Designing a minibinder against a serine O-acetyltransferase

The surface our binder covers is a patch of loops in the C-terminal half of a Bacteroidota serine O-acetyltransferase. It has hydrophobic side chains in the middle and polar and charged ones around them. Every structure and binding effect we discuss is computed, so however plausible it sounds, it remains a prediction.

Here is the target: MDITSVLYVSMTKKESHIYKGNFKGLLFISCYRVAHNVSSSKIKRILFCPIWILYRLVFNWILGIDVSEHTQIGKNCVVWHGVGLIIHPQAIIGDNCILRHNTTIGNTTSGGGAPIIYDGVDIGANCVVIGEIVIGKNVTIGAGSVVTKNIPDNAIVIGNPARILKYKE

And here is our starting binder, 75 residues long: GPTLEDLKKAIASFLQYMKDEGWSEETIEEMAERYRKKYGFEPEIPKEIAPGIQASFSYVNKLAKELEEQEKKKQ

Backbone model:
């Protein structure tokens, strides 16, 4: 059974149970999507400022899930645990991605750009994904990895610095 | 300062880099579509990277940022 089949079976099996035992992740993503929506225009952002302010207080400050309401996160993404997850506002995260705790997606400088992470990327815990880089579709990033370079589609990477272990399929 | 043509060449070089590095055609097309929507032109994928042009995502973004700043100063 290859990695793609395992991921597909796991996602399908977990769709009814995807948030079972992961209430914190469900709460986070739901609140993020509300805060993101009200921040889509200047008028809405002003009128609903308590919403995104409360979002920042609860998740960024109290729960340690430092994800900007401006960050673009695609559909059906799952966040496990979330504490110590830091995502740059300019990062773009595709559909069906899995993100885990203690992971940084951003850049080393405040003025630098941020990663584009394509659909189906599975990022392990304790990862660092930094730079103006592109992470291809269906990439798996092993826990504890430091990714600073572009990664082609379907790669499995691990290590510090991360290197391609193999390609799926 | 950079020109629109410089940006087009940098984008073409980056897309060719993706092809050379084994990215799927689907992902390359999605990146091309992203550039088309963002900058309003159809990217070309050259058969070889032009000399002196840096084929990187960060370089494309740098040129685009500089072009945007030039347009703001003209206003």
């Amino acid at each position: 059974m290859d990695i793609t089949s395992v991921l597909y079976v796991s996602m399908t099996k977990k769709e009814s149970h995807i948030y079972k035992g992961n209430f914190k992740g469900l709460l986070f993503i739901s609140c993020y999507r509300v805060a993101h929506n009200v921040s889509s225009s200047k008028i809405k952002r002003i009128l609903f400022c308590p919403i995104w302010i409360l979002y920042r207080l609860v998740f960024n400050w109290i729960l340690g899930i430092d994800v900007s309401e401006h960050t673009q996160i695609g559909k059906n993404c799952v966040v496990w645990h979330g504490v110590g997850l830091i995502i740059h506002p300019q990062a773009i995260i595709g559909d069906n991605c899995i993100l885990r705790h203690n992971t940084t997606i951003g850049n080393t400088t405040s003025g630098g750009g941020a990663p584009i992470i394509y659909d189906g990327v599975d990022i392990g815990a304790n990862c660092v994904v930094i730079g103006e880089i592109v992470i291809g579709k269906n990439v798996t990033i092993g826990a504890g990895s430091v990714v600073t370079k572009n990664i082609p589609d379907n790669a499995i990477v691990i290590g510090n610095p991360a290197r391609i272990l193999k390609y799926k399929e | 300062g950079p020109t629109l043509e410089d940006l087009k060449k940098a984008i073409a070089s980056f897309l060719q880099y993706m092809k050379d590095e084994g990215w799927s055609e689907e992902t390359i097309e999605e990146m091309a579509e992203r550039y088309r929507k963002k900058y309003g032109f159809e990217p070309e994928i050259p058969k070889e990277i032009a000399p002196g042009i840096q084929a990187s995502f960060s370089y494309v973004n740098k040129l685009a940022k500089e072009l945007e700043e030039q347009e703001k100063k003209k206003q």

The binder's first helix rests F14 on target V134. The loop that follows brings W23 against the same area and hydrogen-bonds S24 to target D153. Helix 2 runs across target K137, Y118 and I116, and helix 3 meets target E132. Each step changes the best design so far, which we call the template.

1. We begin with W23F and M31Q together. Binder W23 lies against target V134, I135, G136, N150, I151 and P152, while M31, on helix 2, touches target Y118 and V134. In this binder, the pair is predicted to boost binding greatly, and it becomes the template. F23 keeps all the tryptophan's partners except I135. Q31 hydrogen-bonds to Y118, with a backbone bond included, and binder Y17 gains a hydrogen bond to target N150. A smaller ring may settle better while the amide adds directional contacts, but we cannot divide the credit between the changes.

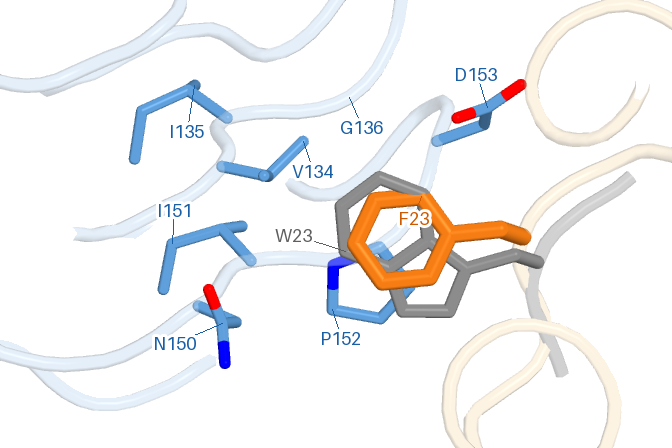
W23F beside target V134, G136 and N150 to D153, with the old side chain gray, the new one orange and the target's residues blue. The close-ups each come from a single predicted structure, whose polar contacts are dashed; the text follows the consensus of the predictions, so the two can differ.

2. Next comes F57M, on helix 3, where the phenylalanine sits against target I116, E132, I133 and V134. The computed effect on affinity is strongly beneficial, so we carry M57 forward. The methionine keeps the first three partners and gives up V134, and binder Y17 now also leans on target N150. A flexible hydrophobic chain probably follows this surface more comfortably than a rigid ring does.

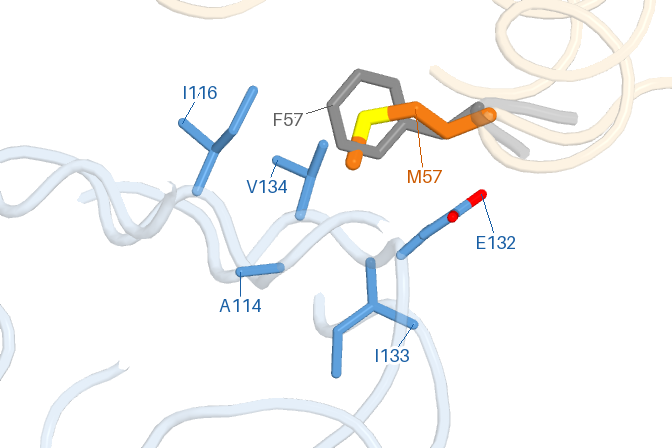
F57M with target I116, E132, I133 and V134.

3. Now we combine E30K and Q31L. Binder E30 touches target Y118 and forms a salt bridge with K137, though it also lies near the like charge of D119. Q31 has its hydrogen bonds to Y118. This variant should bind less tightly than the template, which we keep. K30 forms a salt bridge with D119 in place of K137, but L31 only grazes the target, and binder R34 loses its contact with I116 and a hydrogen bond to Y118. Losing the polar network around Y118 may outweigh the relief of charge repulsion, although neither change is tested alone.

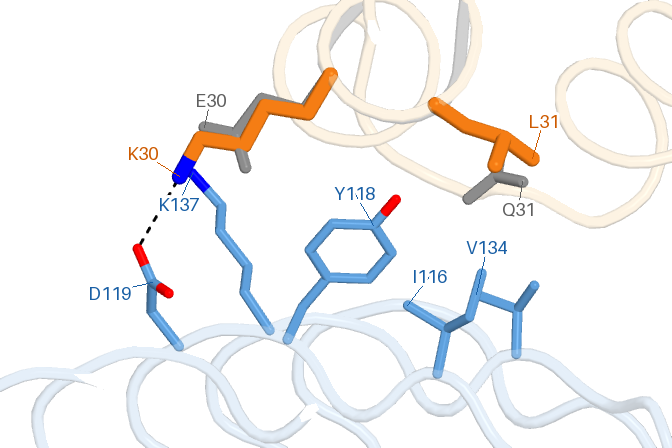
E30K and Q31L with target I116, Y118, D119, V134 and K137.

4. We turn to S58R. This small helix 3 serine sits against target E132. The prediction here is that affinity weakens sharply, and the serine stays. The variant finds no dependable binding position, so we have no new contacts to read. An arginine near a glutamate sounds attractive, but its long side chain may simply lack room.

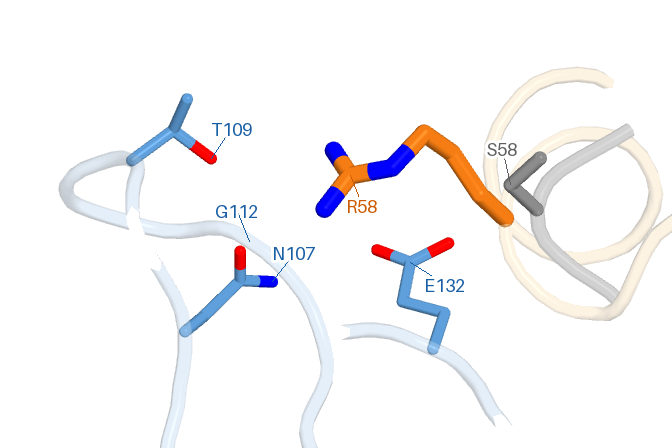
S58R, laid onto the earlier design's pose, with target N107, T109, G112 and E132.

5. Back in the binder's loop, we try F23L. The phenylalanine covers target V134, G136, N150, I151 and P152. The computed verdict is greatly reduced binding, and the template is unchanged. The placement of the complex becomes uncertain. Leucine is still hydrophobic, but it probably cannot replace the broad, flat face of the ring.

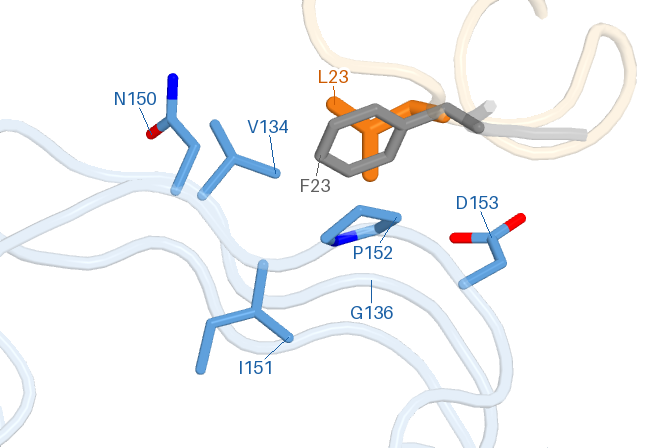
F23L with target V134, G136 and N150 to D153.

6. Our next change is N61D, on helix 3. The asparagine touches target E132 and hydrogen-bonds to it. If we make this change, the binder is expected to bind far worse, so we keep N61. No reliable complex emerges, and the chemistry suggests why. Aspartate has almost the same shape, but it replaces a hydrogen-bond donor with a negative charge right beside a glutamate.

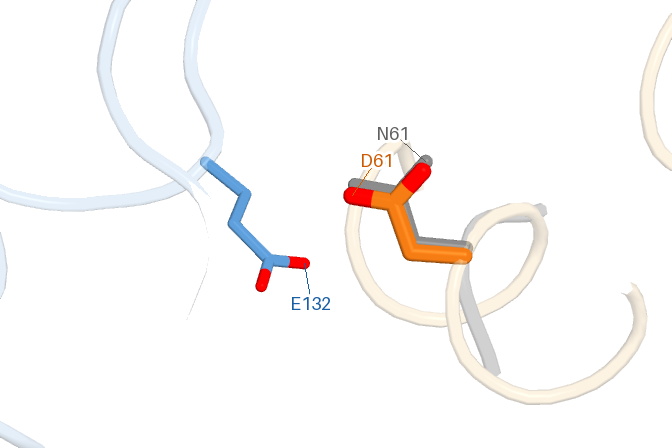
N61D, laid onto the earlier design's pose, with target E132.

7. We return to helix 2 for Q31W, replacing the glutamine that hydrogen-bonds to target Y118. In this binder, the change is predicted to reduce binding severely, and we set it aside. The binder has no well-defined seat on the target. The indole is probably too bulky here, and it cannot reproduce the amide's hydrogen-bonding pattern.

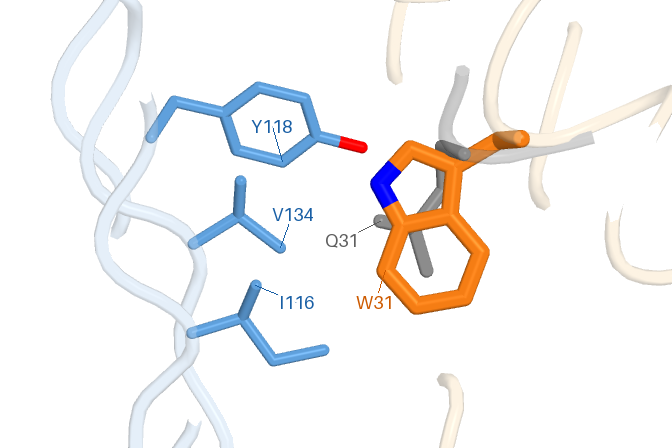
Q31W with target I116, Y118 and V134.

8. At the same position we try Q31N, shortening that partner of target Y118 by one methylene. The expected effect on affinity is detrimental, so glutamine remains. N31 still makes the hydrogen bonds and also rests against Y118, but binder E30 loses its contact with that tyrosine. Perhaps the shorter amide reaches its partner only at some cost to the fit of its neighbours.

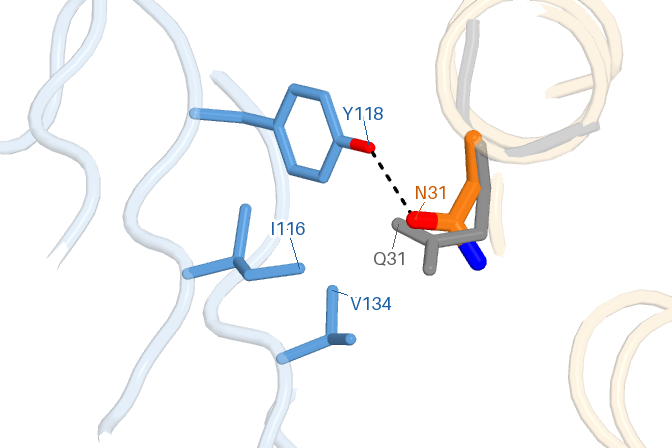
Q31N with target I116, Y118 and V134.

9. Now Q31W comes paired with R34H. Both original residues hydrogen-bond to target Y118, and R34 also lies across target I92 and I116. The variant should bind far less tightly than the template, and we keep neither change. Its position on the target is unresolved. Since Q31W alone already does this, we learn little about the histidine, except that it offers no rescue.

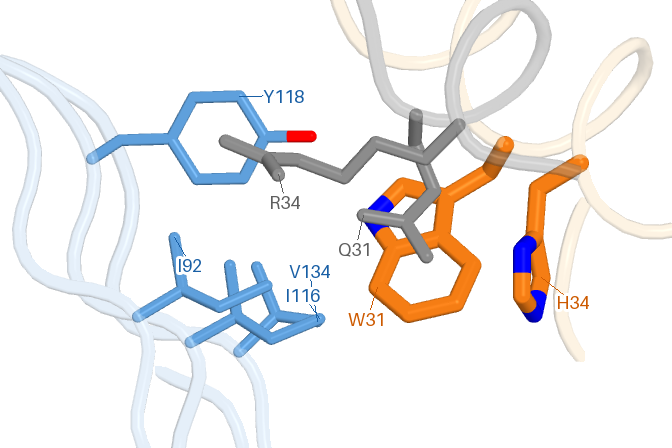
Q31W and R34H with target I92, I116, Y118 and V134.

10. We then pair F23L with R34G. The binder's ring covers the target patch around V134 and P152, and its arginine spans I92, I116 and Y118. We note a large predicted weakening of affinity, and the template stands. Again there is no trustworthy arrangement to inspect. Glycine removes the side chain and tends to destabilise a helix, but F23L alone could account for the result.

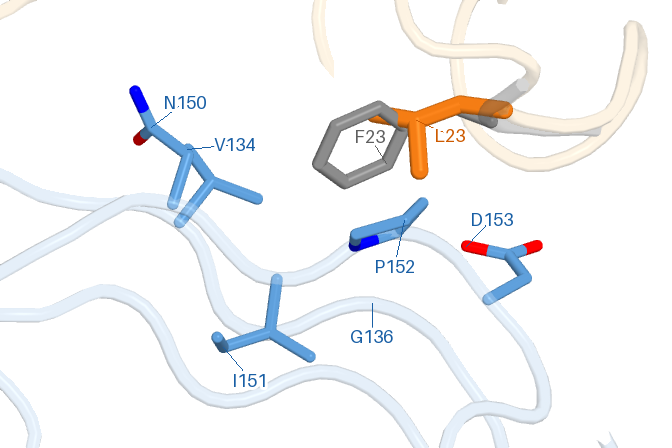
F23L, laid onto the earlier design's pose, with target V134, G136 and N150 to D153.

11. Here we make Y17R and R34L. Binder Y17, on helix 1, touches and hydrogen-bonds to target N150, while R34 meets target I92, I116 and Y118. The modelled verdict is reduced binding, so both originals stay. R17 only brushes N150, and L34 holds on to I116 alone. Binder E21 picks up a hydrogen bond to N150 and M57 reaches V134, but these gains apparently do not repay the losses. Either change, or both, could be responsible.

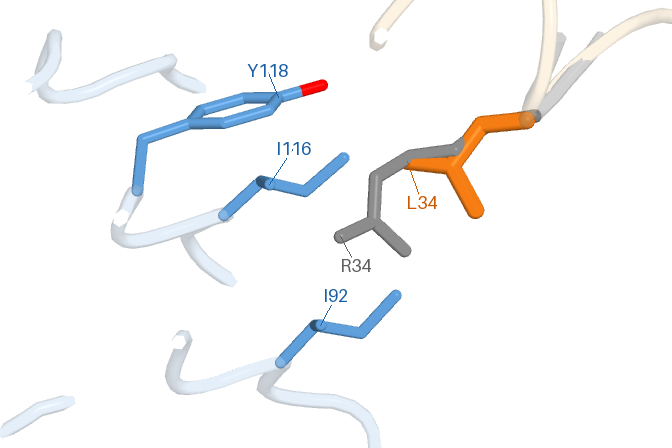
R34L with target I92, I116 and Y118.

12. Next is G22F, in the binder's loop, where the glycine scarcely reaches target P152 and D153. With this change, the binder is predicted to bind much worse, and we retain the glycine. No convincing binding position is found, and such faint original contacts do not explain it. Glycine may permit a backbone turn that positions F23 and S24, and that phenylalanine cannot easily adopt.

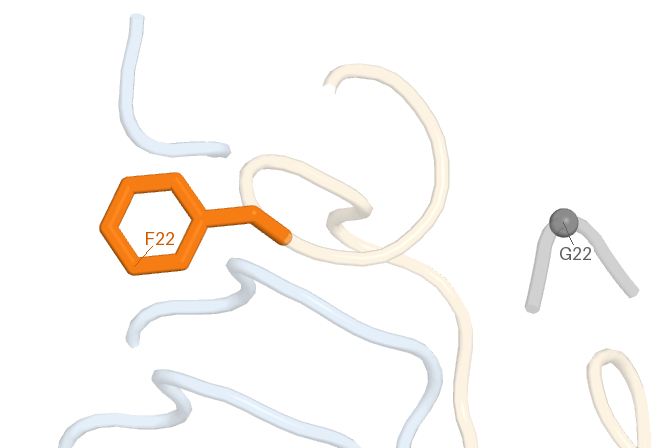
G22F, laid onto the earlier design's pose, with no target residue close enough to be drawn.

13. We now try R34E by itself, replacing the arginine that lies on target I92 and I116 and hydrogen-bonds to Y118. In this binder, the change greatly reduces predicted binding, so R34 stays. The complex cannot be placed with any certainty. Glutamate is shorter, lacks arginine's donors and adds negative charge next to binder E30. Together with the other substitutions here, this suggests that both reach and hydrogen bonding matter.

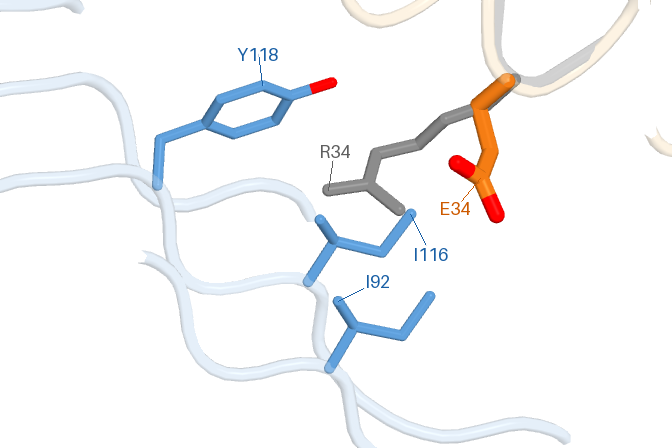
R34E with target I92, I116 and Y118.

14. We move to Q16R, on helix 1, where the glutamine has no lasting contact with the target. The predicted effect on affinity is beneficial, and this becomes the template. The arginine makes no persistent contact either, so the interface does not explain the gain. An effect on helix stability or overall charge is possible, but that is conjecture.

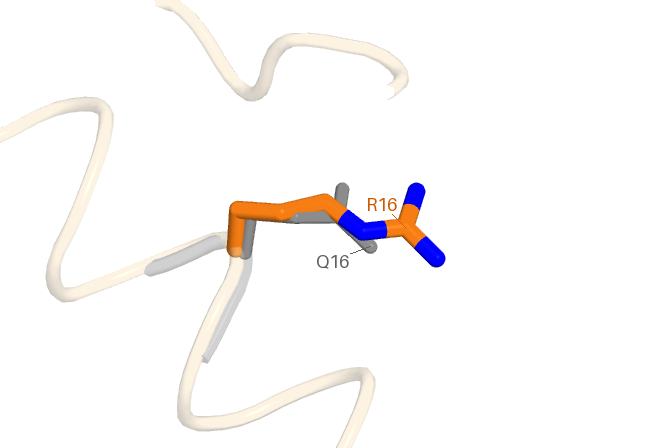
Q16R, with no target residue close enough to be drawn.

15. We try F23Y, adding a hydroxyl to the ring that covers target V134, G136 and N150 to P152. This variant should bind far less tightly than the template, so we keep phenylalanine. The binder shifts on the target. Y23 now hydrogen-bonds to the backbone of target Q90 and A114 and touches I92, G113, A114, I116 and E132, while binder N61 no longer packs against E132. The original site probably has no good place for the hydroxyl, and the new contacts appear to be a poor exchange.

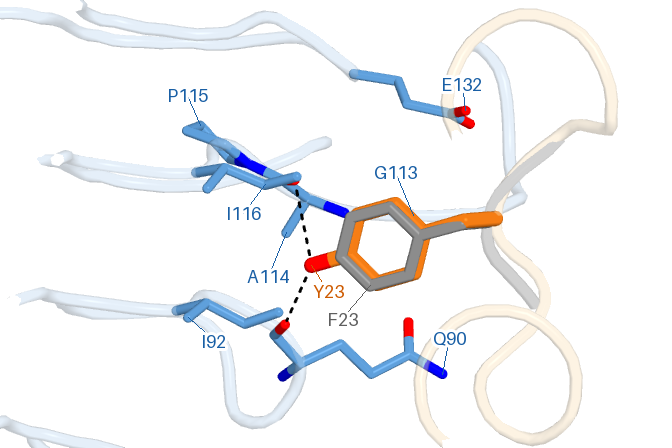
F23Y, with the old binder laid onto the new pose, beside target Q90, I92, G113, A114, I116 and E132.

Our best design is therefore the one from step 14, carrying Q16R, W23F, M31Q and F57M. It is predicted to bind far better than the start, and its modelled interface is well defined.

Its sequence is: GPTLEDLKKAIASFLRYMKDEGFSEETIEEQAERYRKKYGFEPEIPKEIAPGIQASMSYVNKLAKELEEQEKKKQ

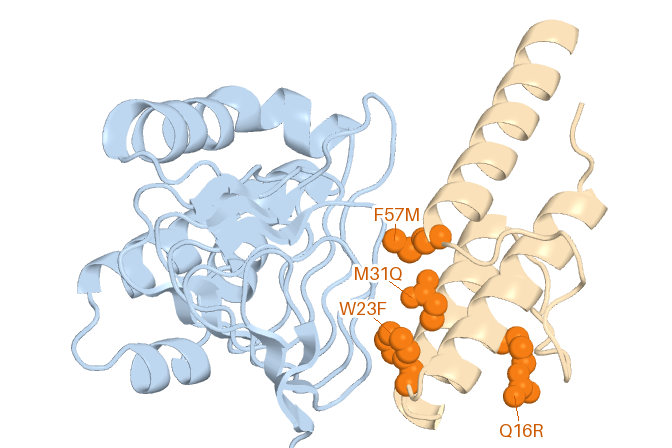
The whole final complex, with the target pale blue, the binder pale orange and the side chains that differ from the start as orange spheres.

So what does this target want? The predictions favor a plain aromatic ring at binder position 23, over target V134, G136 and N150 to P152, with glycine just before it. At target Y118 they favor long hydrogen-bonding side chains, glutamine at 31 and arginine at 34, the latter also covering I92 and I116. Around target E132 they favor flexible methionine at 57, small serine at 58 and a neutral amide at 61. Arginine at 16 is favored too, for reasons the contacts do not reveal.

The final model also has binder F14 on target V134, Y17 on N150, S24 and T27 hydrogen-bonded to D153, and E26 and E30 paired with K137, though none of these is changed in isolation. The predictions argue against leucine or tyrosine at 23, bulky replacements at 22, 31 or 58, a shorter amide at 31, and negative charge at 34 or 61.